# Substitutions in a minibinder against a YgjP-like metallopeptidase

The target is a YgjP-like metallopeptidase domain-containing protein from Acholeplasma.

Target sequence: MIEQYTKNNQTIQYKIVFKTIKHVYFRKKDDYFLISANRRMNKKQVLSILDSHFHKLVSFQTKKRRQTTEKFQLWGTKLSEAEFFDGLENTQKNYEKILIDKTVSQIEIFESQLINDLSKLNLTLKSTKVKLLKSKFGSCQIVRKEITINAFLAKLDPIYLYYVLLHEYCHLIEANHSSAFYKLLDVLMETHKVVQKDLRKYVITF

Starting binder: MRFPNFDLDDFFDEFNDDALQFFDREFDRYYRLNRSSVRSREEFERLFRDFLEDFFGDAIQFDDDDEFSFFFMVEDFWRYFR

The predicted pose of the binder on its target:
């Protein structure tokens, strides 16, 4: 049950879950704070801890963790409907084609840079498909050595598309997200951790 | 690429009680091996950060917008161990 805690005319929403755990964990959800606490504690004890952190909780209450994109957006720039379609009729088929075509063109622009970077790992260019994917930014079919890229990336700054390309190529060497995998990314893109962290905040929407 | 929307907060949402108990036991072991070097909240925070990097590997970053979960974990663990 989501409940309210009010102090100094400020209110936070919270929910307490008791678990077989040692520590109290605070997690921020979209509309409330989830507090996981030891089953041996009571609500009064948990609220005492919440109260000791009240100011900090209020400061985080308005922080947005997810980012959305505009329907008509290319390379991080919001566009009007007319600008996006550029003479084509506004249909779903044309919308998808525009995103796919823009993504393909940008991959072509990256080609010489990608060749140079991949050579550091003794990798060569592979077949690349661009599709609208609902839940992932890209994938690697290891057997066919085929890279799939989400056309959603045409809506974001090109660095995210480049990062996803490098990421999927690394899967040709390391199938899992092990420390060895991330060491490959260290070689290819020094800033990959920051880029990945920023990218994962985006909700995939078309 | 399959990015879950991965940060410390999302990671713990994916774990059940057994995963959190495992995390607690691993930190307890780590702290016991290193507690002689911990004299302050700041030194504890550094130790806790080192533990998280060891436990989760290089996939975890602590210098960006994920400070919420890190802050509250450090606060509660310090309260428990001090």

All structures and effects described here are model-based predictions, untested by experiment.

## Step 1

Binder Asp13 forms salt bridges with target Arg27 and Lys29, Phe15 grazes Lys19, and Asp24 hydrogen-bonds to Tyr25 and the Lys22 backbone. What happens to binding with Asp13 to His, Phe15 to Gln and Asp24 to Tyr?

Prediction: It weakens, and the starting binder remains the working design. The variant cannot be placed reliably, though losing two well-paired carboxylates is a plausible cause.

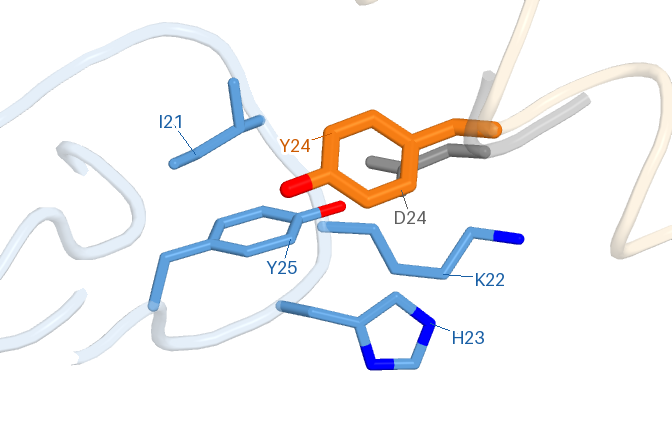
Asp24 to Tyr near target Lys22 and Tyr25, with the old side chain gray, the new one orange and target residues blue. Throughout, dashed lines are the polar contacts of just the one model drawn; the text counts only contacts that most of the models share.

## Step 2

In the binder's fourth helix, Asp76 hydrogen-bonds to target His23 and the Val24 backbone; Phe48 has no stable target contact. Do Phe48 to Leu and Asp76 to Glu help or hurt?

Prediction: They help, and both enter the working design. Glu76 packs against target Val24 and Phe26 and hydrogen-bonds to His53, while Leu48 stays off the interface. Glutamate's longer reach may explain the gain, though neither substitution is tried alone.

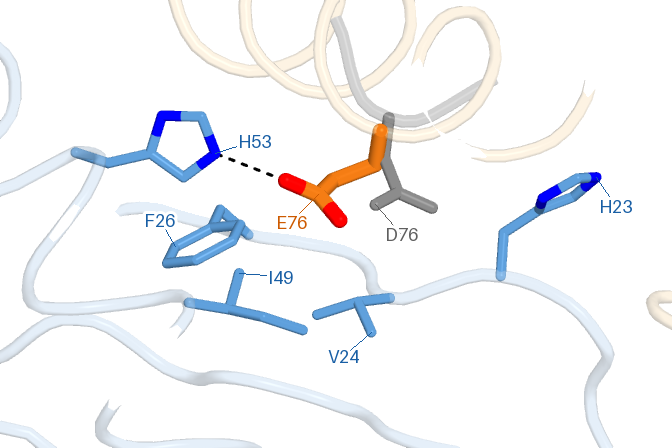
Asp76 to Glu among target Val24, Phe26 and His53.

## Step 3

Binder Asp63 pairs with target Arg200, Phe72 nestles among Phe26, His53, Lys56, Leu57 and Phe60, and Arg79 has no steady partner. Do Asp63 to Trp, Phe72 to Tyr and Arg79 to Gln improve binding, or are they a liability?

Prediction: They are a liability and are dropped. The binder shifts and Trp63 cannot keep the salt bridge. Tyr72 leaves target Leu57 and Phe60 and hydrogen-bonds to the Val24 backbone, suggesting that its hydroxyl suits the hydrophobic pocket poorly.

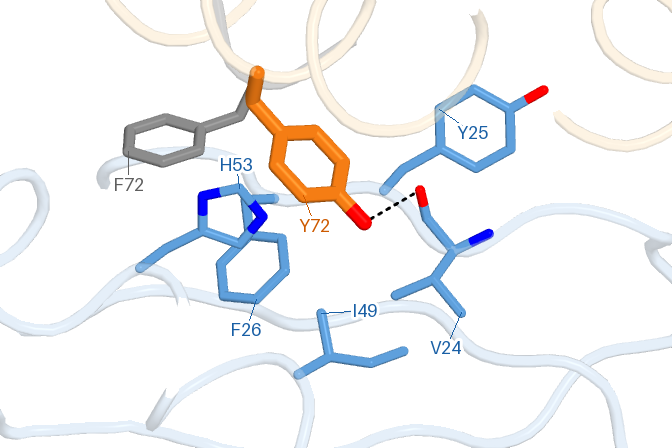
Phe72 to Tyr near target Val24, Phe26, Ile49 and His53.

## Step 4

Asp24, in the binder's second helix, holds target Lys22 and Tyr25; binder Glu53 makes no lasting contact. Do Asp24 to Glu and Glu53 to Arg favour binding or disfavour it?

Prediction: They favour it, and both are kept. In a shifted pose, Glu24 retains the old hydrogen bonds, adds one to the target's His23 backbone and packs along Ile21 to His23. The extra methylene probably fits this loop better, although Arg53 could contribute indirectly.

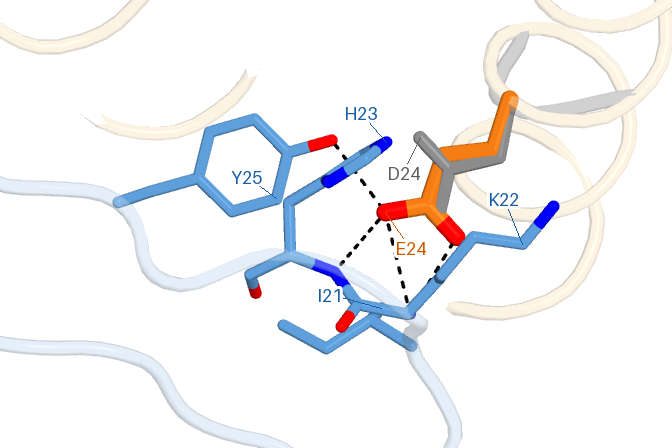
Asp24 to Glu beside target Ile21, Lys22, His23 and Tyr25.

## Step 5

Binder Asp13 bridges target Arg27 and Lys29, while Tyr30 lies off the interface. How should a variant with Asp13 to Glu and Tyr30 to Phe rank against the working design?

Prediction: Below it, so neither is adopted. Glu13 pairs only with target Lys29, and the shifted binder loses Glu76's hydrogen bond to His53. These losses may matter, but either substitution could be responsible.

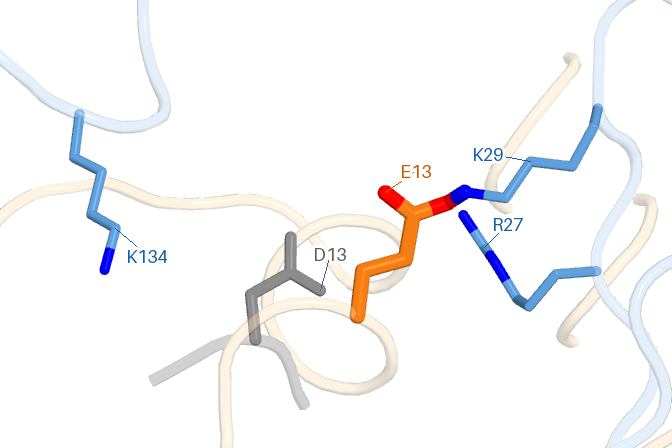
Asp13 to Glu with target Arg27 and Lys29.

## Step 6

Binder Asp13 again holds both salt bridges, Asp7 has no steady partner, and Ser69 brushes target Phe26. What is the net effect of Asp7 to Ser, Asp13 to Glu and Ser69 to Val?

Prediction: Essentially none; the working design stands. Ser7 and Val69 only skim the target. Glu13 keeps both salt bridges here, so glutamate alone may not explain the previous loss.

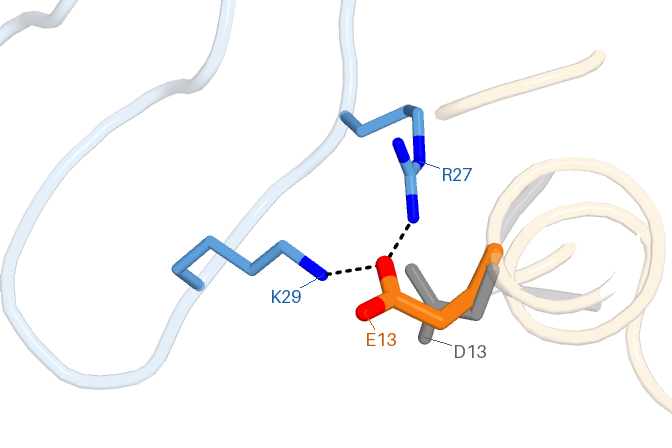
Asp13 to Glu beside target Arg27 and Lys29.

## Step 7

Binder Glu24 hydrogen-bonds to target Lys22, His23 and Tyr25, and Asp28 forms a salt bridge with Lys22. What happens to binding with Glu24 to Leu and Asp28 to Gln?

Prediction: It gets much weaker, and the pair is rejected. No dependable pose emerges. Leucine's side chain cannot hydrogen-bond and glutamine is uncharged, so the grip on this loop probably fails.

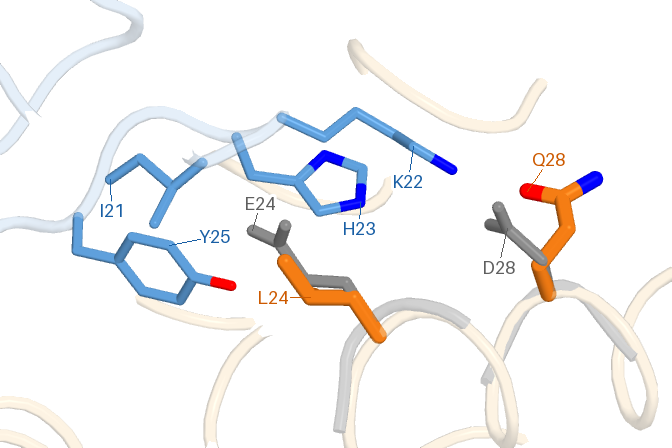
Glu24 to Leu and Asp28 to Gln near target Lys22, His23 and Tyr25.

## Step 8

Binder Glu75 rests on target His53, while Glu76 hydrogen-bonds to it and packs against Val24 and Phe26. Do Glu75 to Leu and Glu76 to Asp help or hurt?

Prediction: They hurt badly and are discarded. The binder sits differently, with Leu75 disengaged and Asp76 just grazing target His23 and Ile49. Losing both holds on His53 is a likely cause.

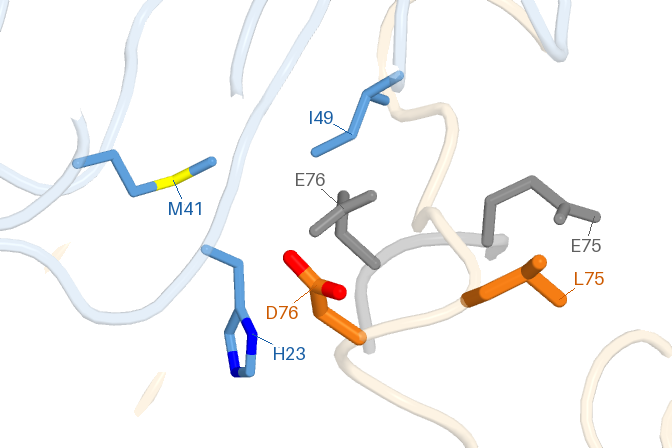
Glu75 to Leu and Glu76 to Asp near target His23, Met41 and Ile49.

## Step 9

Binder Phe68 and Phe72 share a patch formed by target Phe26, Leu57 and Phe60, with Phe68 also reaching Phe33. Do Phe68 to Trp and Phe72 to Lys improve binding, or are they a liability?

Prediction: They are a severe liability, so both phenylalanines stay. The complex cannot be modelled with confidence. Tryptophan may crowd the patch, and lysine would bring charge into hydrophobic surroundings.

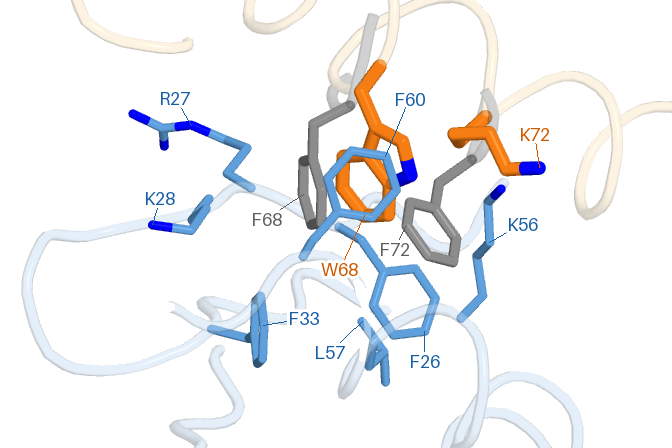
Phe68 to Trp and Phe72 to Lys among target Phe26, Phe33, Leu57 and Phe60.

## Step 10

Binder Gln21 hydrogen-bonds to the target's Thr20 backbone; Asp63 has lacked a steady contact since step 4. Do Gln21 to Arg and Asp63 to Asn favour binding or disfavour it?

Prediction: Neither, it seems, and they are not kept. Asn63 brushes target Lys197, and Arg21 packs on Thr20 without the hydrogen bond, which therefore looks dispensable.

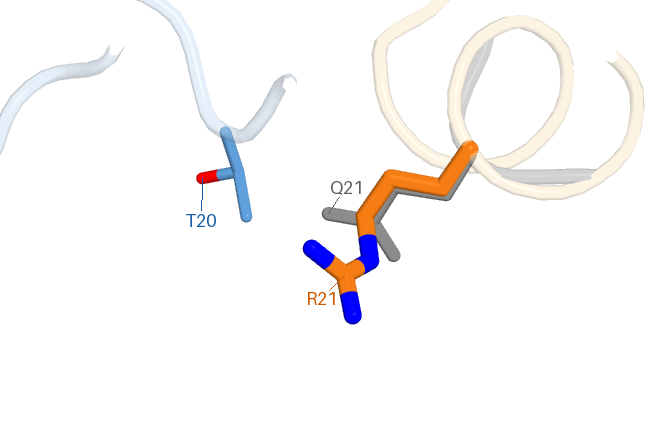
Gln21 to Arg beside target Thr20.

## Step 11

Binder Gln21 holds target Thr20, Gln61 has no stable partner, and Phe81 lies against His23. Where should Gln21 to Arg, Gln61 to Glu and Phe81 to Glu rank together?

Prediction: Below the working design, which is retained. The pose moves; Glu61 skims target Lys193, and Glu81 skims Lys22 without packing on His23. Arg21 was tolerated before, so suspicion falls on the new glutamates.

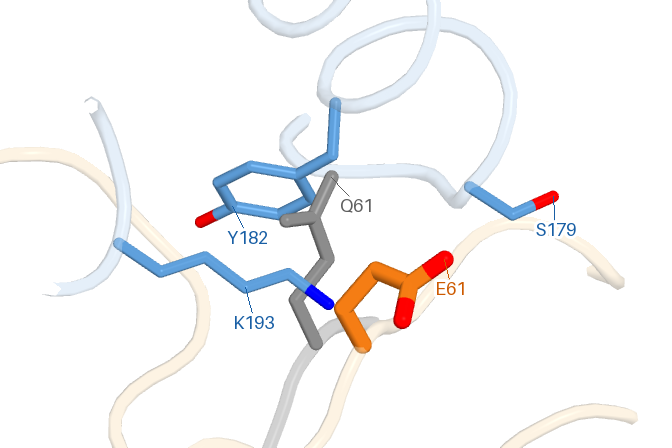
Gln61 to Glu near target Ser179, Tyr182 and Lys193.

## Step 12

Binder Ala59 makes no steady contact, Phe68 fills the hydrophobic patch, and Glu76 hydrogen-bonds to target His53. What is the net effect of Ala59 to Ser, Phe68 to Tyr and Glu76 to Leu?

Prediction: A large loss, so none is kept. The binder shifts and Ser59 meets target Tyr182. Tyr68 hydrogen-bonds to the target's Lys28 backbone but leaves Phe26, Phe33 and Leu57, while Leu76 packs without bonding to His53. Either sacrifice could be costly.

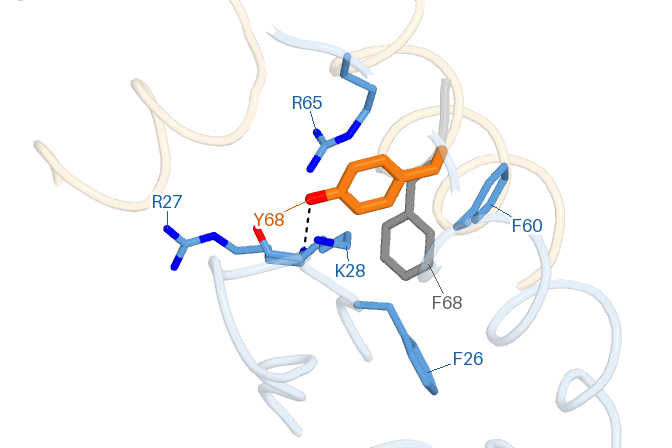
Phe68 to Tyr near target Phe26, Arg27, Lys28 and Phe60.

## Step 13

Binder Ala59 sits in a loop without a target partner, and Phe81 packs on target His23. What happens to binding with Ala59 to Gly and Phe81 to Tyr?

Prediction: It is roughly unchanged, and the working design stays. Gly59 remains unengaged, and Tyr81 lightly touches target Lys22 and His23. In the shifted pose, binder Met1 reaches target Phe137 and Tyr163, perhaps compensating.

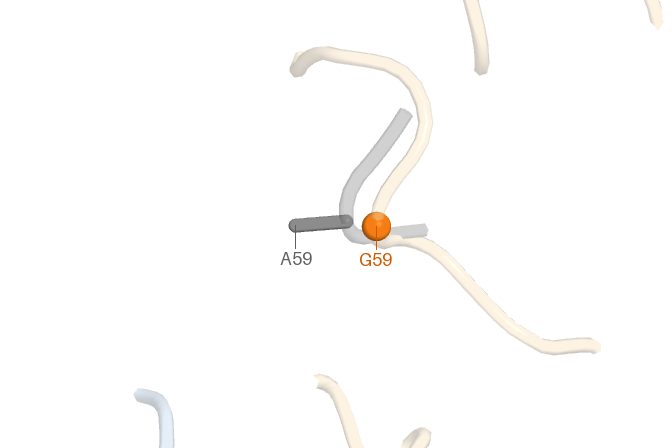
Ala59 to Gly, with no target residue close enough to show.

## Step 14

Binder Phe6 has no lasting target contact, while Tyr80 packs against target Lys22 and His23. Do Phe6 to Glu and Tyr80 to Lys help or hurt?

Prediction: They hurt and are set aside. The pose shifts, with Glu6 unengaged and Lys80 touching target His23 and hydrogen-bonding to the Lys22 backbone. That bond may be a poor exchange for aromatic packing, though Glu6 could act indirectly.

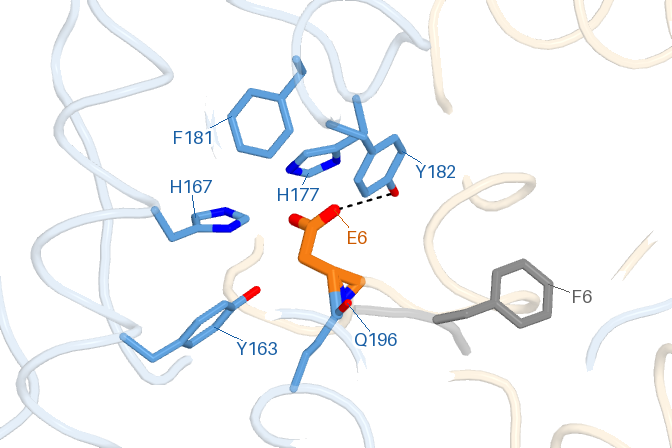
Phe6 to Glu near target Tyr163, His167, His177 and Phe181.

## Step 15

Binder Gln21 hydrogen-bonds to target Thr20, and Glu75 leans on His53. Do Gln21 to Met and Glu75 to Met improve binding, or are they a liability?

Prediction: They are neutral and are not carried forward. Met21 only grazes target Thr20, while Met75 preserves the packing on His53, suggesting that position 75 needs no charge.

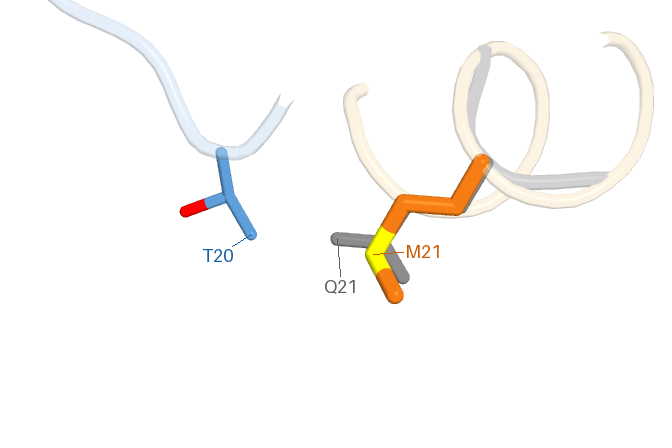
Gln21 to Met beside target Thr20.

## Step 16

Binder loop residues Asn5, Asp63 and Asp65 all lack steady target contacts. Do Asn5 to His, Asp63 to Leu and Asp65 to Ser favour binding or disfavour it?

Prediction: They favour it, and all three join the working design. The pose shifts, but His5 only brushes target Arg200, and Leu63 and Ser65 remain unengaged. Their contacts do not explain the gain.

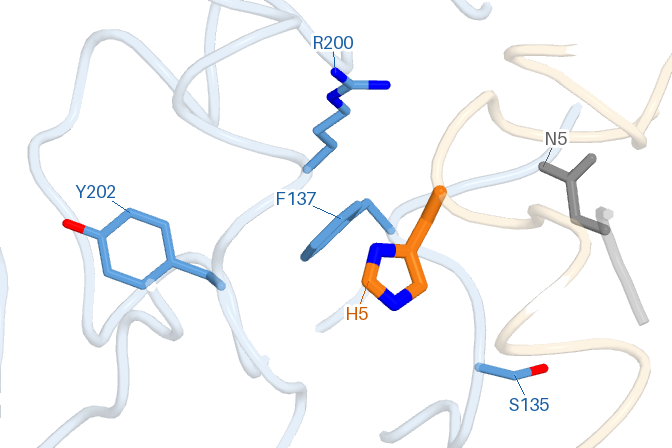
Asn5 to His near target Phe137, Arg200 and Tyr202.

## What this target wants

The best design combines steps 2, 4 and 16 and is predicted to bind far better than the starting binder.

Final binder: MRFPHFDLDDFFDEFNDDALQFFEREFDRYYRLNRSSVRSREEFERLLRDFLRDFFGDAIQFLDSDEFSFFFMVEEFWRYFR

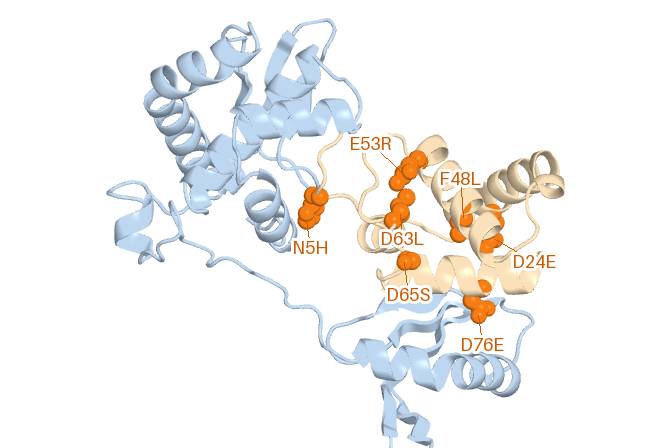
The final complex, with the target pale blue, the binder pale orange and substituted side chains as orange spheres.

The predictions favour phenylalanine at binder positions 68 and 72, against target Phe26, Leu57 and Phe60. They favour glutamate at 24, hydrogen-bonding to the target's Lys22 and His23 backbone and to Tyr25, and at 76, reaching His53. Acidic residues at binder positions 13 and 28 complement target Arg27, Lys29 and Lys22, while aromatic residues at 77, 80 and 81 cover His23. Binder positions 21 and 75 appear more tolerant.

The modelled losses argue against polar or bulkier replacements at 68 and 72, removing or shortening the glutamates at 24 and 76, and putting charge at 80 or 81. Because substitutions always come in groups, these single-position preferences remain inferences.